The starting design was a 63-residue minibinder that laid two helices against an FeS cluster biogenesis domain-containing protein from Weissella. The changes in binding described here were predicted rather than measured, and the structures were likewise computed.

Target sequence: MEIIFSDKAKARIERDLMPGKVLVLDFDDGVGPFSDAATCTLDVSFNLLVVDPDELTKDFDTTITSNLGDVYIKEYAKNQMDEHMRMDLDKYLRFQLTSDSGMLDPNITLLVH

Starting binder sequence: DEEFKEDVNYFLYYVFKNNTIDYIKEARKAGSSEEAERIKKQYERDQKILMAVSREIARIYLN

In silico complex, binder last:
């Protein structure tokens, strides 16, 4: 299972991916330290995060490979993923996750901690 | 037709999203670990089917 970040997506993320930081692809289902607990509406989507490794909880026990290094995920988030994924950045600076199964998420936000 | 391809992409996305939202709602209502496991297994099977169907639809219509 892998993610290929486009050149534009890679360039944007590299601005914040400082040495010692890690990438997280968080399927925000309300579980984990990066969930938006203030949201009253049940909505599920991916967030892309740049964090310190010490912010990772036991929920983020799995990695997938990418052209930006390992990306941390919750293991069961694989139910929302495909074997070969691409992460693009559109003209509105929104990240889009796609695969052979089509669009997995059209609007992913990059969050830097 | 780029508009049609975009519509197909968003349709597939919303099908996956709604199935996942329904699962989370049902899992939160589970009264036992046995019920929660049954709900989880059904969801995992449904996601596999949706992913396989979506792959074929994407092959035909999204290139």
């Amino acid at each position: 299972m892998e993610i290929i970040f486009s050149d534009k997506a890679k360039a944007r993320i590299e601005r914040d991916l400082m040495p010692g930081k890690v990438l997280v692809l968080d399927f925000d289902d309300g579980v984990g330290p990066f969930s938006d607990a203030a949201t009253c509406t049940l909505d599920v989507s991916f967030n892309l995060l740049v964090v310190d490794p010490d912010e990772l909880t036991k929920d983020f026990d799995t990695t997938i490979t990418s052209n930006l290094g390992d990306v941390y995920i919750k293991e069961y988030a694989k139910n929302q993923m495909d074997e070969h994924m691409r992460m693009d950045l559109d003209k509105y600076l929104r990240f889009q996750l796609t695969s052979d199964s089509g669009m997995l998420d059209p609007n992913i936000t990059l969050l830097v901690h | 037709d780029e508009e049609f391809k975009e519509d197909v992409n968003y349709f597939l996305y919303y099908v996956f999203k709604n199935n996942t939202i329904d699962y989370i709602k049902e899992a939160r209502k589970a009264g036992s670990s046995e019920e929660a496991e049954r709900i989880k297994k059904q969801y995992e099977r449904d996601q596999k089917i949706l992913m396989a169907v979506s792959r074929e639809i994407a092959r035909i219509y999204l290139n």

On the binder's first helix, N9, Y10 and Y13 covered the target segment from M103 to P106. Farther along, K17 formed a salt bridge with target D43, T20 met target F27, V44 and Q80, and I21 and K25 rested on target L42. On the second helix, Y43 and Q47 engaged target N79 and Q80, while M51, S54, R55 and A58 lay across target M81, D82, D100 and S101.

The first mutant, F16R, replaced a phenylalanine on the first helix that had no stable contact with the target. It outperformed the starting design in silico by a wide margin. R16 donated a hydrogen bond to the backbone of target M103, and binder Y10 gained packing against the same methionine. Arginine carries hydrogen-bond donors at the end of a long, flexible chain, which probably let it engage a backbone carbonyl that a phenyl ring could not. This mutant became the best design so far.

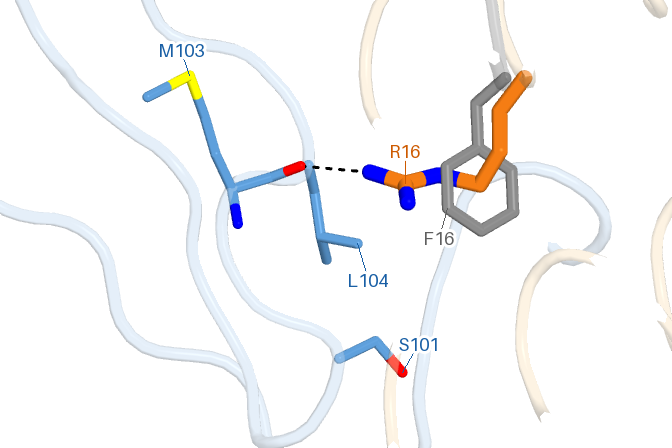
F16R is shown near target S101, M103 and L104, with the old side chain in gray, the new one in orange and the target's residues in blue. These views use one predicted model apiece and draw its polar contacts as dashes; some don't hold up in repeat predictions, and the text doesn't count them.

On the second helix, M51L exchanged a methionine that, in the best design so far, packed against target L104. The mutant performed about as well as its parent in silico. L51 lacked that packing but made a backbone hydrogen bond to target S101, and binder R55 gained a salt bridge with target D100. The gains and the loss may have balanced out. Methionine was retained.

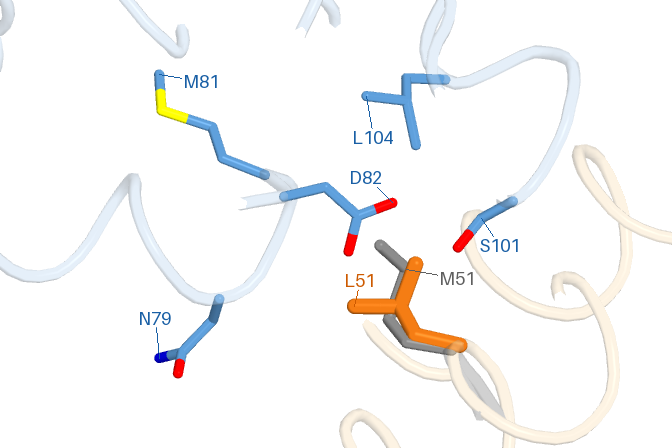
M51L is shown with target N79, M81, D82, S101 and L104.

I21T put a smaller, polar residue in place of a first-helix isoleucine that lay against target L42 and V44. In silico, the two designs were roughly level. Threonine still touched L42, though no longer V44, which suggested that full hydrophobic coverage of this patch was not essential. The mutation was not carried forward.

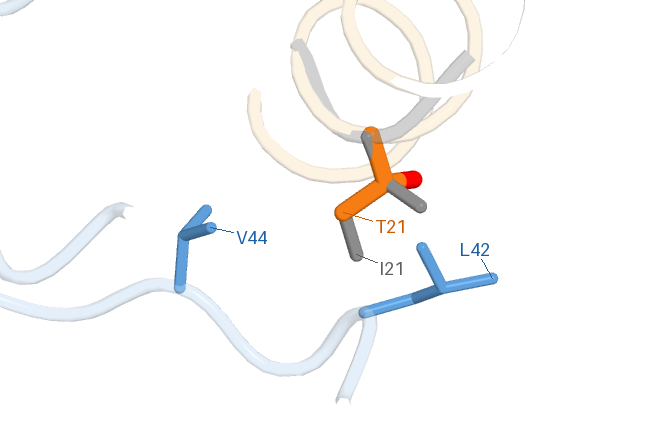
I21T is shown beside target L42 and V44.

Q47R lengthened a second-helix side chain that packed against target N79 and hydrogen-bonded to its backbone. This mutant outperformed the best design so far in silico. Arginine preserved both interactions and added a hydrogen bond to target Q80. Elsewhere, binder Y13 gained contact with target M103, binder A58 met target S101, and binder M51 shifted from target L104 to M81. The greater reach and extra donors of arginine probably allowed one residue to hold two neighboring target positions. Q47R was kept alongside F16R.

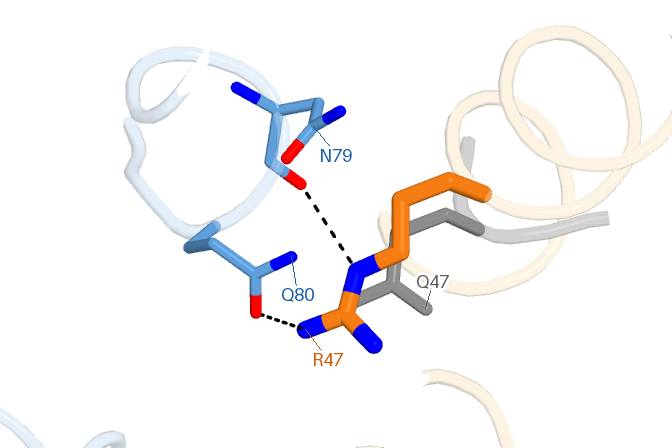
Q47R is shown with target N79 and Q80.

R16T shortened the first-helix arginine that bonded to the backbone of target M103. The result underperformed badly in silico. Threonine made no lasting contact, and although binder K17 picked up packing on target V44, binder Y10, T20 and M51 lost theirs on target M103, V44 and M81, respectively. With the original phenylalanine also unable to bond here, the position appeared to need both length and a donor group. Arginine stayed.

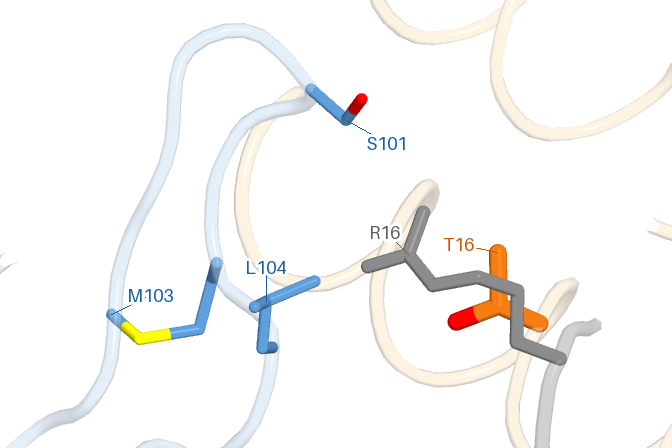
R16T is shown near target S101, M103 and L104.

I21Y introduced a large aromatic side chain where isoleucine touched target L42 and V44. In silico it underperformed the best design so far. Tyrosine packed only on V44. Binder I24 also gained contact with that valine, but binder K25 came away from L42. The ring may have been too bulky to sit well against this target loop, and the mutation was dropped.

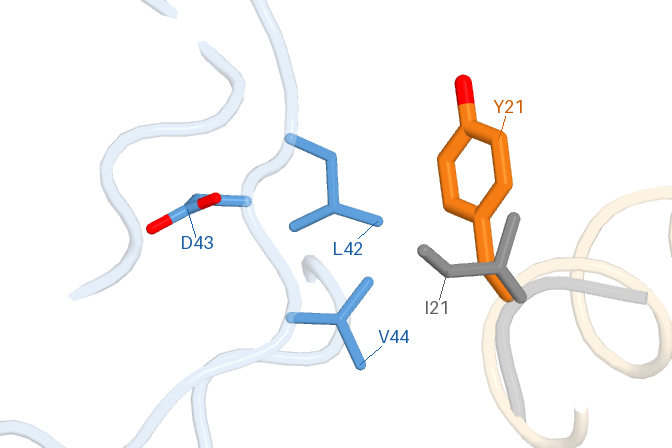
I21Y is shown with target L42, D43 and V44.

Y10D removed a first-helix ring that rested on target M103 and P106. The mutant underperformed its parent in silico. Aspartate found no consistent partner, and binder Y13 lost its own contact with M103. Methionine and proline offer nonpolar surfaces that suit an aromatic ring, whereas a short, charged side chain probably could neither cover them nor give up its water cheaply. Y10 was retained.

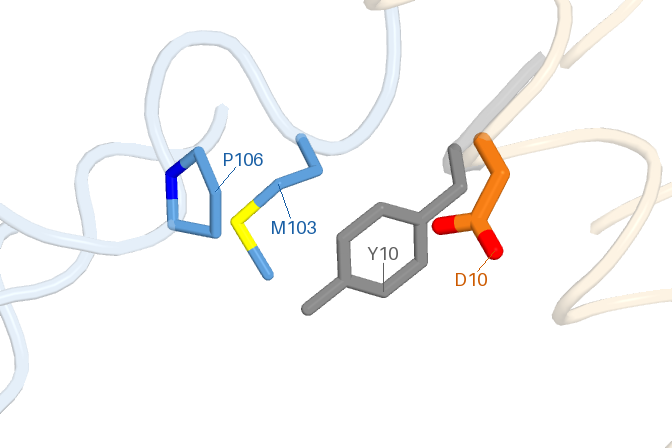
Y10D is shown beside target M103 and P106.

I21N replaced the isoleucine lying on target L42 and V44 with a small amide. It outperformed the best design so far in silico. In place of the hydrophobic packing, N21 formed hydrogen bonds with target D43 and the backbone of target V44. An amide can both donate and accept, and asparagine seemed to present these groups at the right distance. Polarity alone was evidently insufficient, since neither threonine nor tyrosine had made these bonds with its hydroxyl. The new best design carried F16R+Q47R+I21N.

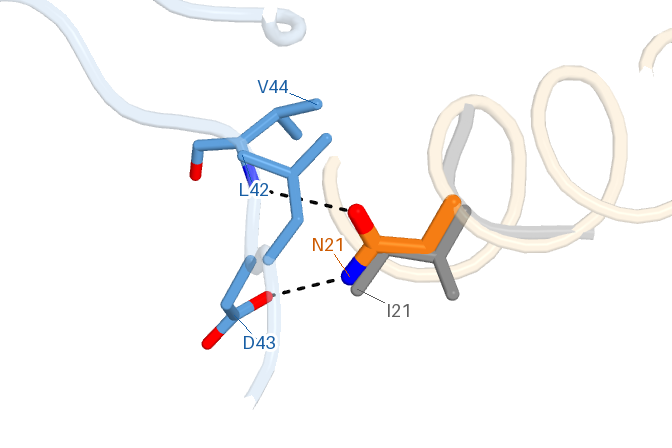
I21N is shown with target L42, D43 and V44.

N9Y altered a first-helix asparagine that packed on target M103 and hydrogen-bonded to its backbone. This mutant fell far short in silico, underperforming the best design so far. Tyrosine lay against target G102 and M103 but did not make the backbone bond. Binder R47 gained packing on target Q80, yet binder Y10 lost M103, binder T20 lost its hydrogen bond to Q80, and binder R16 lost one that it had by then formed with the backbone of target S101. Such scattered losses suggested that the larger residue disturbed how the whole helix was seated. Asparagine was kept.

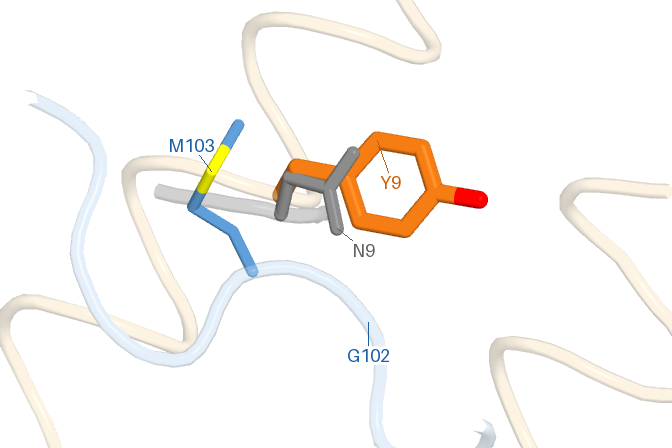
N9Y is shown next to target G102 and M103.

R47M substituted a long, nonpolar side chain for the second-helix arginine that packed on target N79 and bonded to its backbone and to target Q80. Underperformance in silico followed. Methionine only grazed the two residues, and binder R16, R55 and A58 all lost contacts with target S101. Both glutamine and arginine had bonded to the N79 backbone, so length without a donor was probably not enough here. R47 remained in the design.

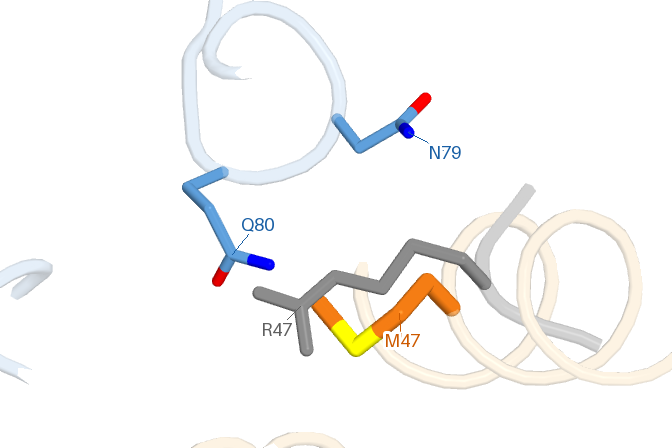
R47M is shown with target N79 and Q80.

V53I added a methylene group to a second-helix valine that had no persistent contact with the target. It neither outperformed nor underperformed its parent in silico. Isoleucine also stayed clear of the target, as might be expected of so conservative a mutation. The hydrogen bond between binder T20 and target Q80 disappeared without an evident cost. Valine was left in place.

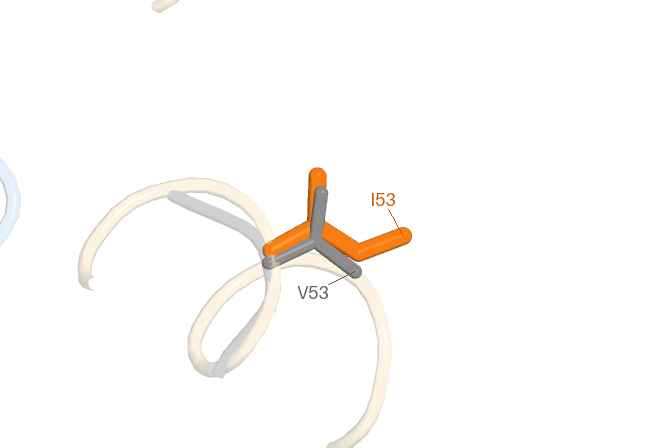
V53I is shown with no target residue close enough to be drawn.

E37A removed a negative charge from the second helix, at another position without a regular target partner. Performance in silico was essentially unchanged. Alanine made no contact either, and because it is well suited to helices, it probably left the fold undisturbed. The mutation was not adopted.

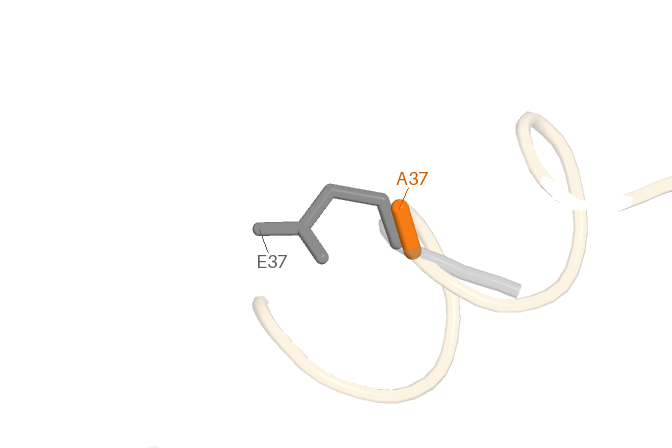
E37A is shown, with no target residue lying near enough to appear.

Y43W enlarged the second-helix aromatic residue whose hydroxyl hydrogen-bonded to target Q80. In silico, the mutant heavily underperformed the best design so far. Tryptophan packed against target N79 and made no bond to Q80. Either the missing bond or the bulk of the two fused rings could have been responsible, and this mutant alone could not separate them. Tyrosine was retained.

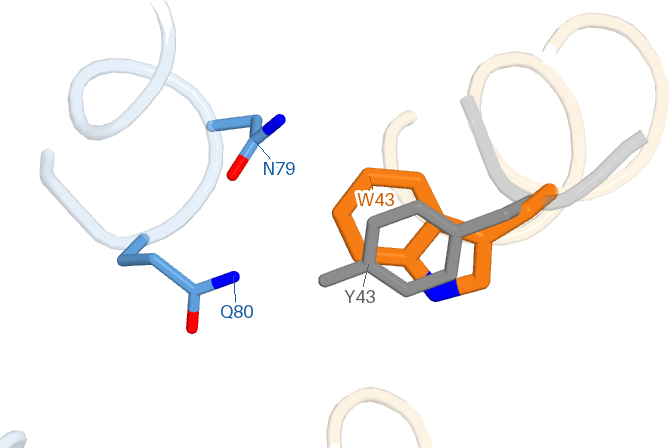
Y43W is shown beside target N79 and Q80.

K29A trimmed a first-helix lysine that did not steadily touch the target. The mutant was on a par with its parent in silico. Alanine was equally uninvolved, so the charge at this position seemed to matter little to predicted binding. The best design so far stood unchanged.

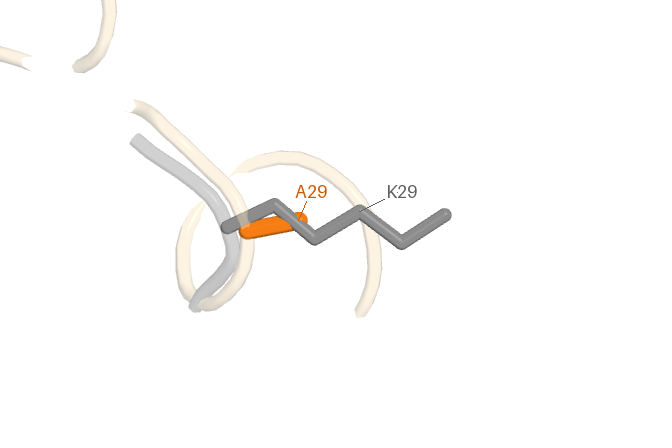
K29A is shown without target residues, none being close enough to draw.

Y43F deleted only the hydroxyl through which binder Y43 bonded to target Q80. It roughly matched the best design so far in silico. Phenylalanine merely brushed target N79 and Q80, so the hydrogen bond appeared dispensable. That made the size or shape of tryptophan the likelier reason for the earlier drop at this position. Tyrosine again stayed.

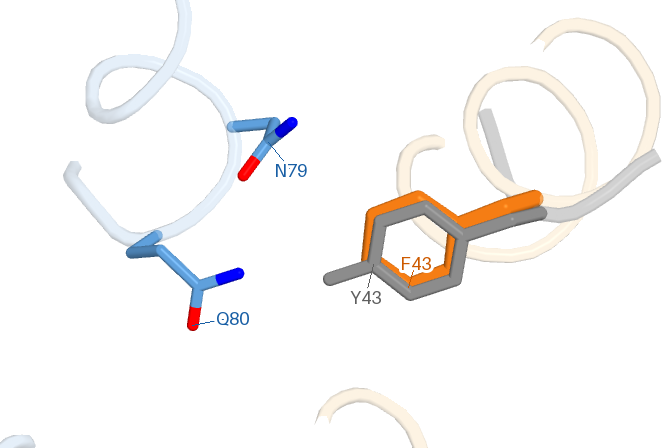
Y43F is shown with target N79 and Q80.

L62K placed a positive charge near the end of the second helix, where leucine made only glancing contact with target G102. The mutant underperformed in silico, and by a large margin. K62 formed a salt bridge with target D100, and binder R47 gained packing on target Q80. However, three hydrogen bonds were lost: binder N9 to the M103 backbone, binder R16 to the S101 backbone, and binder T20 to Q80. The new ion pair may have drawn the binder into a pose that suited the first helix less well. Leucine was kept.

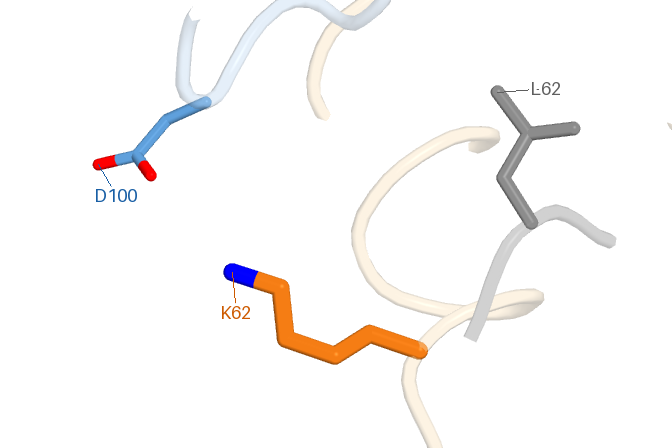
L62K is shown with target D100, the old binder having been laid onto the new pose.

The best design overall was F16R+I21N+Q47R. It far outperformed the starting design in silico, and its interface was predicted with confidence.

Final binder sequence: DEEFKEDVNYFLYYVRKNNTNDYIKEARKAGSSEEAERIKKQYERDRKILMAVSREIARIYLN

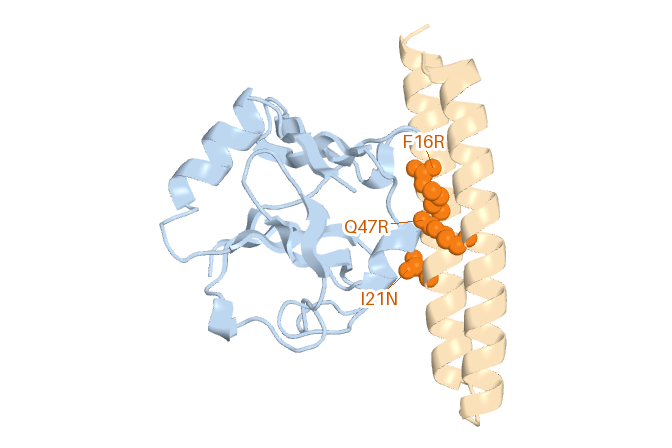
The whole final complex is shown with the target in pale blue, the binder in pale orange and the side chains that differ from the start as orange spheres.

For this target, the predictions favored side chains that hydrogen-bond to exposed backbone. On the binder, that meant a compact amide at position 9 for target M103, arginine at 16 for target S101 and M103, asparagine at 21 for target V44 and the neighboring D43, and arginine at 47 for target N79 and the neighboring Q80. They also favored an aromatic ring at binder position 10, over target M103 and P106, and a single ring at 43, with or without a hydroxyl. Binder Y13, K17, T20 and R55 contributed further packing and polar contacts, although they were never varied.

Binder positions 29, 37, 51 and 53 tolerated the mutations tried. The predictions argued against bulky rings at 9 and 21, tryptophan at 43, a short side chain at 16, aspartate at 10 and a nonpolar residue at 47. They also disfavored lysine at 62, whose new salt bridge came with the loss of hydrogen bonds to the target's backbone.